Researcher: A glutamine on a strand, with a helix and loops nearby, marks this site on the nitroreductase of Mycolicibacter engbaekii.

The target is: MTRAVNGVLTRRIRRGGRLLGNTYGLVLTTVGRRTGTLRSTPVSYFPDGDGRWLIVASAAGAPKNPAWFFNLAAHPDKVQIELPDRTVAVRAEQLHGHQRDVAWQQISSTSKLFQRYAQKTDRELPVILLTEQRAAQES

The starting nanobody is: QVQLVESGGGLVRTGGSLRLSCAASGSISRINSFKWYRQAPGLQREWIATIYSNGFIMYASSVEGRFTGSRENEETVYLYLNNLEPEDTAVYYCEVRLFLSTPSYWGQGTQVTVSS

Modelled complex:
């Protein structure tokens, strides 16, 4: 995904707009696994209740996982998401087994786009649960 | 327009402590987060901490356990630097991005010098 396209999608997310396939969007920030630098990219998400979001390492059906998947694996507790109304720190967890299957069924039943992504590749698309990290008090 | 002023830097011996502050002023609509960076001479700028509006604080691995952030209010944050080492010598910067904002805002920085 080009830098210009990422800029457009990021601005759309910040204004509350939807992404491709009429999906909700967030801006995901991860710590580079080799560099330690902050990396940001727009990503579709699916709601999973209060303080919980699902994202999919689809890379639009490409044969390899996106770079941010590996960054999350290296630094799962150093993840940020930006939503239209707020920016929060999250912890990332890849779902496996039954949990993954339930989440994937929900995602694929609501998004033909993500069904298509899964059909384009032999790899099982990782489903990632993001959970808000909170302090004792919010301002 | 947002203005950021860092303060609290200075000269301190190895093992010492300092408290840095970052104060935002101007046309502040909503601050997403405050970020702390540092830059030693000849090195690239290094992210060291992010202080979120809900009070959660994320630290870079290089400073975790030694540096502690806190939030005084919506416009002011602190960074407590403990057990300082000569390698912590740098100019420390604060960055803010306003909600829905494209540009980031940076302060002029505050110098921290740790002597052996």
């Amino acid at each position: 995904m080009t830098r210009a396209v990422n800029g457009v999608l990021t601005r759309r997310i910040r204004r509350g707009g939807r992404l491709l396939g009429n999906t909700y969007g967030l801006v995901l920030t991860t710590v580079g696994r080799r560099t330690g630098t902050l990396r940001s990219t727009p990503v579709s998400y699916f709601p999973d209740g209060d303080g919980r979001w699902l994202i999919v390492a689809s890379a639009a059906g490409a044969p390899k996982n996106p770079a941010w998947f590996f960054n999350l694996a290296a630094h799962p507790d150093k993840v940020q998401i930006e939503l239209p109304d707020r920016t929060v720190a999250v912890r990332a967890e890849q779902l496996h087994g039954h949990q993954r299957d339930v989440a994937w069924q929900q995602i694929s039943s609501t998004s033909k786009l993500f069904q298509r992504y899964a059909q384009k590749t032999d790899r099982e698309l990782p489903v990632i649960l993001l959970t808000e990290q909170r302090a004792a008090q919010e301002s | 327009q947002v203005q950021l002023v860092e303060s609290g830097g200075g000269l301190v011996r190895t093992g010492g402590s300092l408290r840095l502050s970052c104060a935002a002023s101007g046309s502040i609509s909503r601050i997403n987060s405050f970020k702390w960076y540092r830059q030693a001479p000849g090195l690239q700028r290094e992210w060291i901490a992010t202080i979120y509006s809900n009070g959660f604080i994320m630290y870079a691995s290089s400073v975790e356990g030694r540096f502690t952030g806190s939030r005084e209010n919506e416009e002011t944050v602190y960074l407590y630097l403990n057990n300082l080492e000569p390698e912590d010598t740098a100019v420390y910067y604060c960055e803010v991005r306003l909600f829905l904002s494209t540009p980031s805002y940076w302060g002029q920085g505050t110098q921290v010098t740790v002597s052996s």

Modeller: That is target Gln80, with each chain numbered sequentially, not by an antibody scheme. All structures and outcomes here are computed predictions, not measurements.

Researcher: Binder Asn54 hydrogen-bonds to the backbone of target Gln133, and binder Leu100 rests against target Arg14. True or false: Asn54Arg with Leu100Ile would boost affinity.

Modeller: False; predicted affinity drops sharply. No reliable binding pose emerges, and neither swap can be blamed alone.

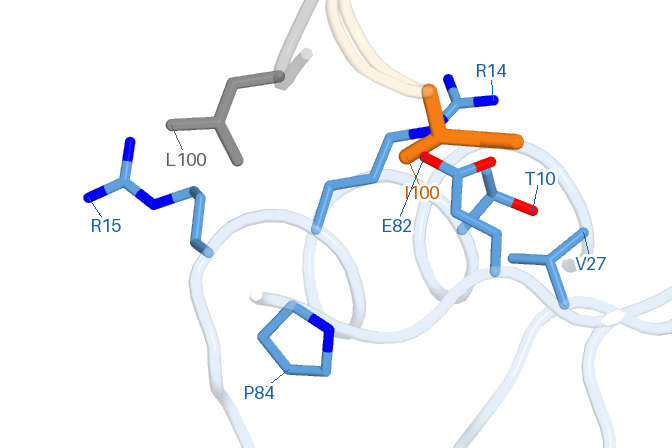
Leu100Ile, old side chain gray and new orange, with target residues including Arg14, Val27 and Glu82 in blue. Only one of the repeated predictions is pictured each time, with dashes for its possible hydrogen bonds; some don't hold up in repeat predictions, and the text doesn't count them.

Researcher: In CDR2, Tyr52 hydrogen-bonds to target Gln80 and lies along Thr87, Val88 and Ala89, while binder Met58 covers target Lys78, Val79 and Ala89. Does Tyr52Trp with Met58Phe impair binding?

Modeller: Yes, predicted binding is badly impaired, with no convincing placement. The bulkier rings may not fit against these strands.

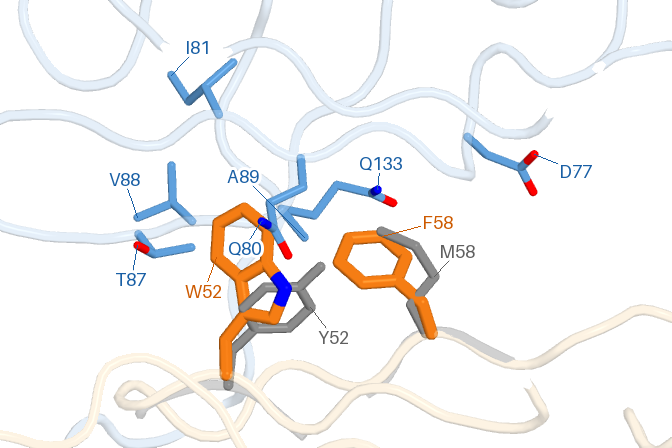
Tyr52Trp and Met58Phe near target Gln80, Thr87 and Ala89.

Researcher: Is Tyr52Arg with Met58Leu, at those same contacts, a downgrade?

Modeller: Yes, a large predicted downgrade, again without a dependable pose. Losing either the flat ring or methionine's flexibility could spoil the fit.

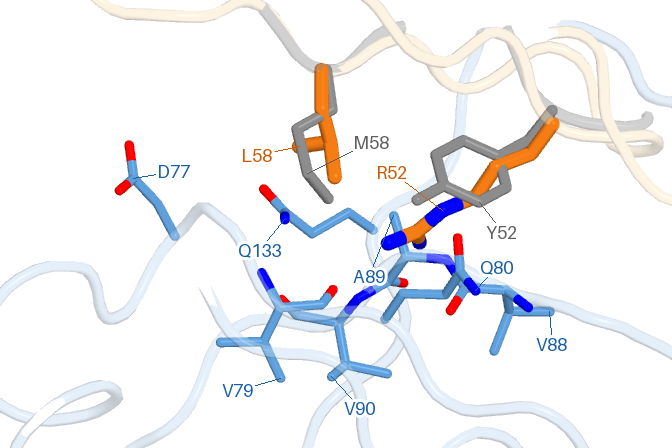
Tyr52Arg and Met58Leu near target Val79, Gln80 and Ala89.

Researcher: Ser101 in CDR3 only grazes target Arg14. Should we expect Ser101Asp to improve the binder?

Modeller: Yes, improvement is expected, and this design becomes the current lead. Asp101 contacts Thr10 and Arg11 at the target's helix, and its salt bridge to Arg11 plausibly helps anchor the loop.

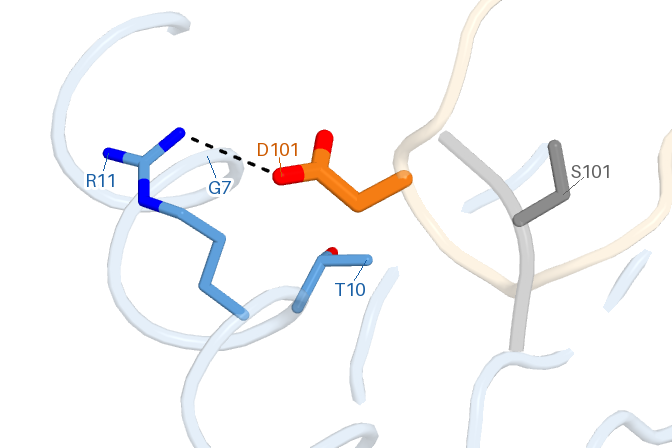
Ser101Asp with target Gly7, Thr10 and Arg11.

Researcher: Binder Arg97 now forms a salt bridge with target Glu82, and binder Leu100 nestles among target Thr10, Ile13, Arg14, Val27 and Glu82. Does Arg97Lys with Leu100Asn enhance affinity?

Modeller: No, modelled affinity is diminished. Lys97 loses the bridge and sits near the like-charged target Arg14, while Asn100 merely brushes target Arg14 and Pro84. Binder Asn32 gains a hydrogen bond to target Thr87, but poorer charge pairing and hydrophobic packing probably outweigh it.

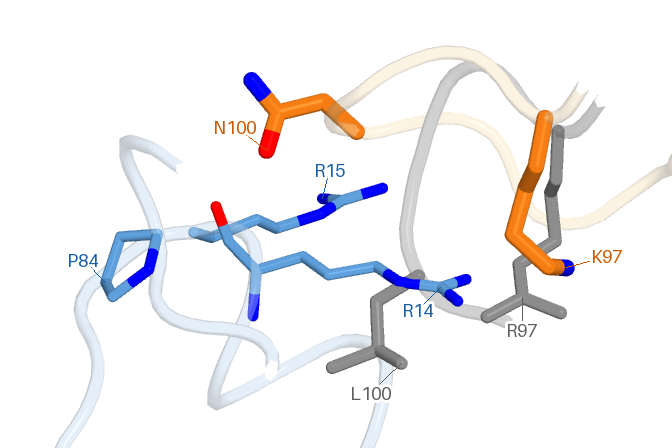
Arg97Lys and Leu100Asn with target Arg14, Arg15 and Pro84.

Researcher: Binder Tyr52 bonds to target Gln80, and binder Asp101 pairs with target Arg11. True or false: Tyr52His with Asp101Ser would raise affinity.

Modeller: False; computed affinity falls steeply, and no pose is trustworthy. This undoes the earlier gain, and the smaller, more polar histidine may also cover the strands poorly.

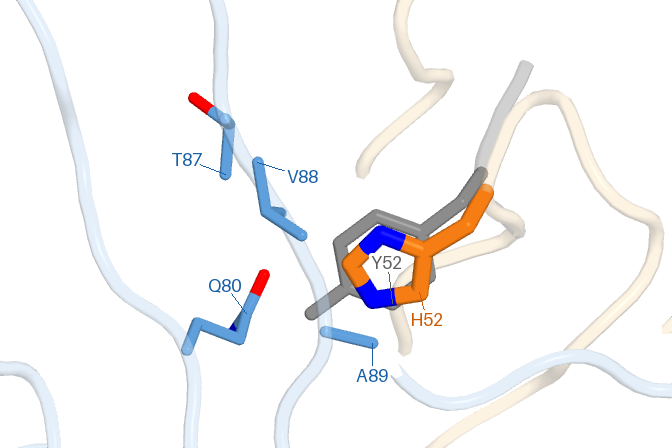
Tyr52His with target Gln80, Thr87, Val88 and Ala89.

Researcher: Does Asn54Phe, replacing the side chain bonded to target Gln133's backbone, impair binding?

Modeller: Yes, severely, in the prediction. The binder adopts a different pose, with Phe54 against target Arg39. A phenyl ring cannot supply that hydrogen bond, which may help set the binder's orientation.

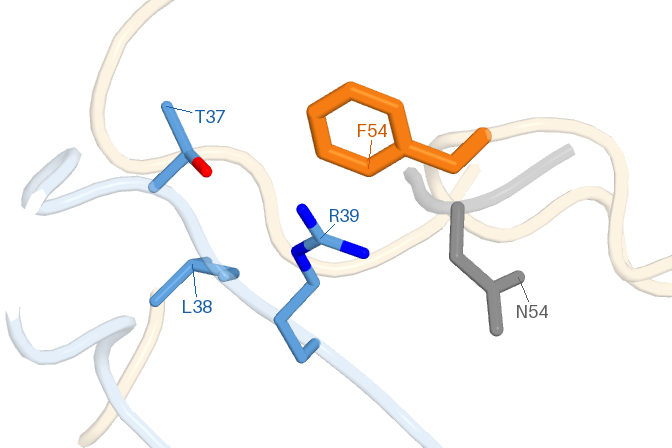
Asn54Phe with target Thr37, Leu38 and Arg39.

Researcher: Tyr52Asn removes the ring lying on target Gln80, Thr87 and Ala89. Is that a downgrade from the current lead?

Modeller: Yes, a predicted downgrade. Asn52 still hydrogen-bonds to Gln80 and touches Ala89, but no longer packs against Gln80 or Thr87. That suggests the bond cannot substitute for the ring's broad surface.

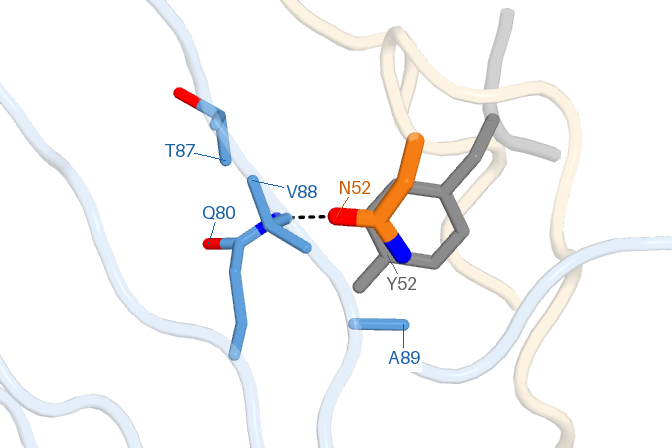
Tyr52Asn with target Gln80, Thr87, Val88 and Ala89.

Researcher: Tyr52Phe removes just the hydroxyl bonded to target Gln80, and Ile57Val trims a CDR2 residue with no lasting target contact. Should we expect improvement from the pair?

Modeller: Yes, improvement is expected, and both join the current lead. Phe52 covers target Gln80, Thr87, Val88 and Ala89, while binder Lys35 takes over hydrogen bonding to Gln80. Val57 still makes no steady contact. The hydroxyl seems dispensable, though neither swap can claim the gain alone.

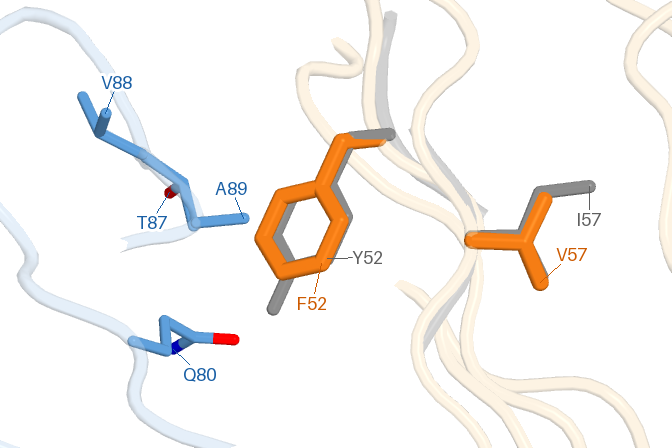
Tyr52Phe and Ile57Val with target Gln80, Thr87, Val88 and Ala89.

Researcher: Binder Thr50 skims target Gln80, and binder Met58 lies over target Lys78, Val79 and Ala89. Does Thr50Gln with Met58Trp enhance affinity?

Modeller: No, predicted affinity is greatly diminished, and no credible complex forms. Two larger side chains may crowd the strands.

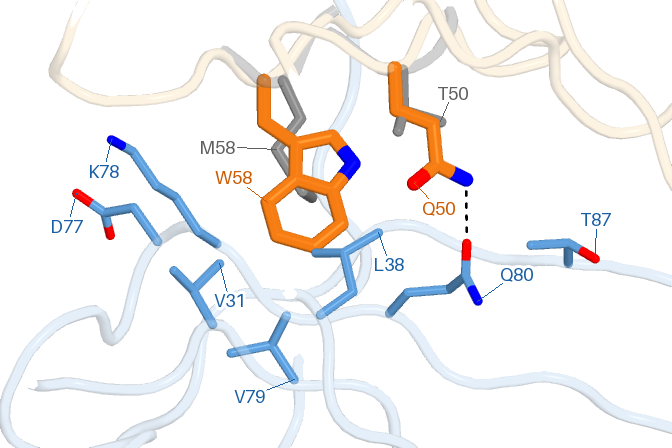
Thr50Gln and Met58Trp near target Lys78, Val79 and Gln80.

Researcher: Lys35 in CDR1 touches target Leu38 besides bonding to Gln80, and binder Gly55 hardly reaches target Ala135. True or false: Lys35Leu with Gly55Glu would boost affinity.

Modeller: False; expected affinity goes far down. Leu35 loses the bond and only grazes Leu38, while Glu55 gains no real contact. CDR3 also loses its salt bridge to target Glu82 and packing against Ile13 and Arg14, so the disturbance seems to spread.

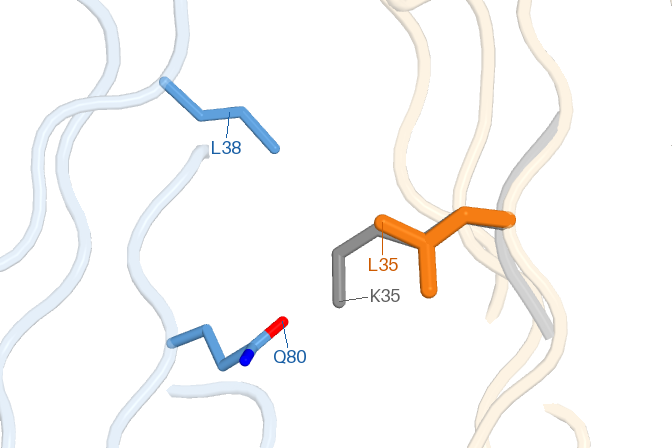
Lys35Leu with target Leu38 and Gln80.

Researcher: Binder Tyr59 bonds through its backbone to target Lys78, and binder Asp101 contacts target Thr10 and Arg11. Does Tyr59Trp with Asp101Gly impair binding?

Modeller: No, it improves predicted binding, and both swaps carry forward. Trp59 keeps the backbone bond. Gly101 gives up the salt bridge, but binder Leu100 gains a backbone hydrogen bond to target Arg14. Glycine's flexibility may let the loop settle, although tryptophan could also contribute.

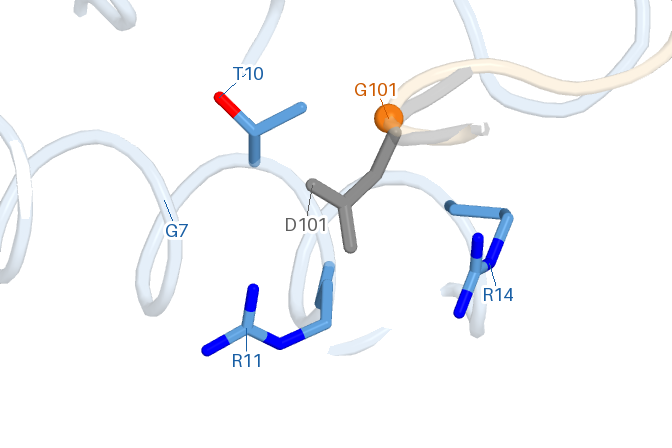
Asp101Gly near target Thr10, Arg11 and Arg14.

Researcher: Binder Gly101 lightly touches target Thr10 and Arg14, and binder Thr102 brushes that arginine too. Is Gly101Leu with Thr102Ala a downgrade?

Modeller: Yes, a large one, as modelled. Leu101 meets target Thr10 and Arg11, and Ala102 has no stable contact. The Lys35 bond to target Gln80 and the Arg97 bridge to target Glu82 disappear, perhaps because accommodating leucine shifts the binder.

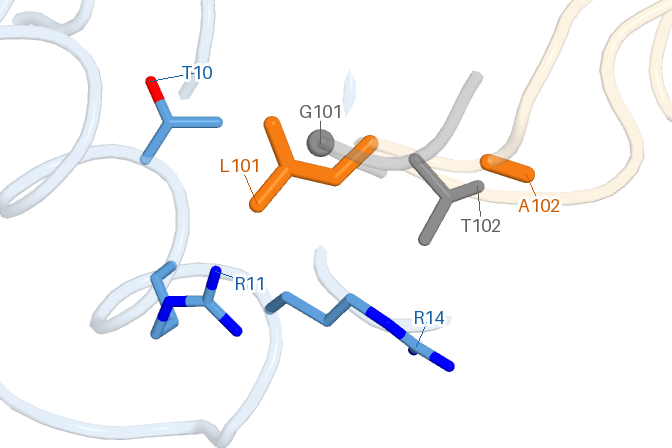
Gly101Leu and Thr102Ala with target Thr10, Arg11 and Arg14.

Researcher: Met58Lys changes the residue covering target Lys78, Val79 and Ala89, and Gly101Glu the one skimming the target's helix. Should we expect improvement together?

Modeller: No, expect a steep decline, with no reliable pose. Lysine could be repelled by target Lys78, and glutamate could restrict the loop.

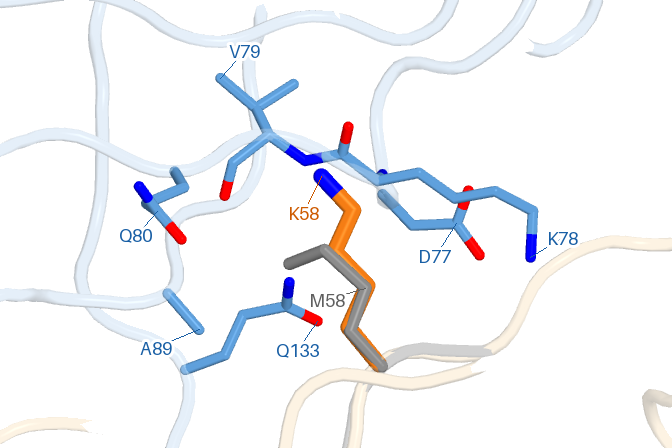
Met58Lys near target Lys78, Val79 and Ala89.

Researcher: Phe52Tyr restores the hydroxyl on the ring covering target Gln80, Thr87, Val88 and Ala89. Does it enhance affinity over the current lead?

Modeller: No, predicted affinity is comparable, so Phe52 stays. Tyr52 regains its bond to Gln80 as binder Lys35 loses its own, apparently an even trade.

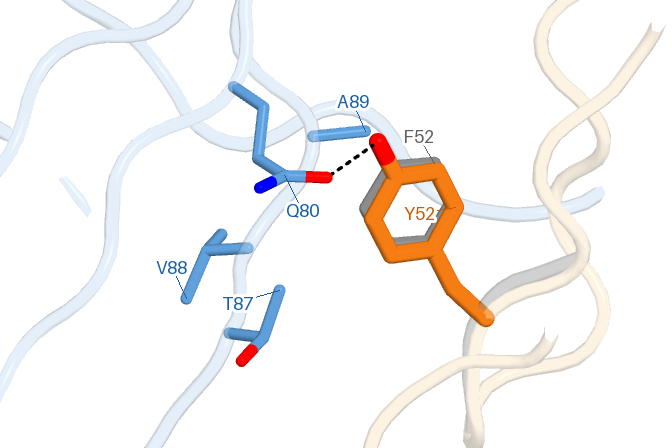
Phe52Tyr with target Gln80, Thr87, Val88 and Ala89.

Researcher: Binder Asn54 still bonds to target Gln133's backbone. True or false: Asn54Asp would boost affinity.

Modeller: False; computed affinity plunges, leaving no convincing pose. Aspartate has a similar shape but is charged and lacks the amide's hydrogen-bond donor, which the target backbone probably needs.

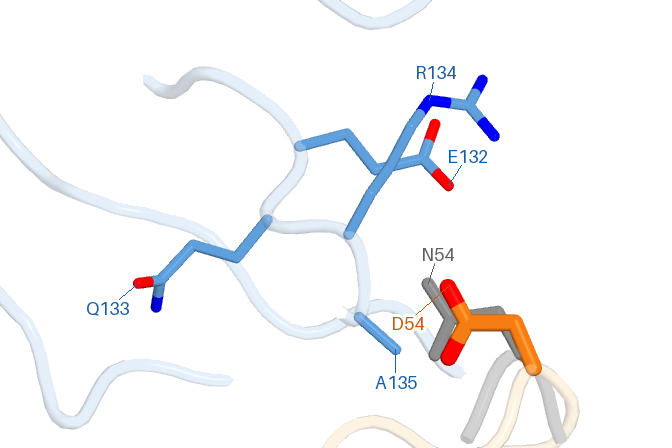
Asn54Asp with target Glu132, Gln133, Arg134 and Ala135.

Researcher: Which design is best overall?

Modeller: The one carrying Tyr52Phe, Ile57Val, Tyr59Trp and Ser101Gly. It is predicted to bind far better than the start, with a confidently modelled interface.

Its sequence is: QVQLVESGGGLVRTGGSLRLSCAASGSISRINSFKWYRQAPGLQREWIATIFSNGFVMWASSVEGRFTGSRENEETVYLYLNNLEPEDTAVYYCEVRLFLGTPSYWGQGTQVTVSS

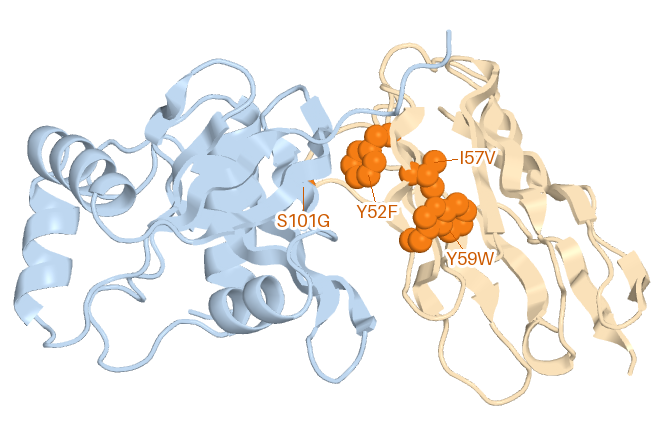
The final complex, target pale blue and binder pale orange, with side chains that differ from the start as orange spheres.

Researcher: What does this target want from a binder?

Modeller: Against the target's strands, the predictions favor phenylalanine or tyrosine at binder position 52 and a hydrogen-bond partner for target Gln80. They also favor Asn54's neutral amide beside target Gln133. Keeping binder Met58 and Lys35 looks prudent, though each is only swapped alongside another residue.

In CDR3, they favor Arg97 paired with target Glu82 and hydrophobic Leu100 against the helix, again on joint evidence. Binder position 101 suits aspartate, or glycine alongside Trp59. They disfavor small polar residues at 52, aspartate or phenylalanine at 54 and, less certainly, rings or positive charge at 58 and long side chains at 101.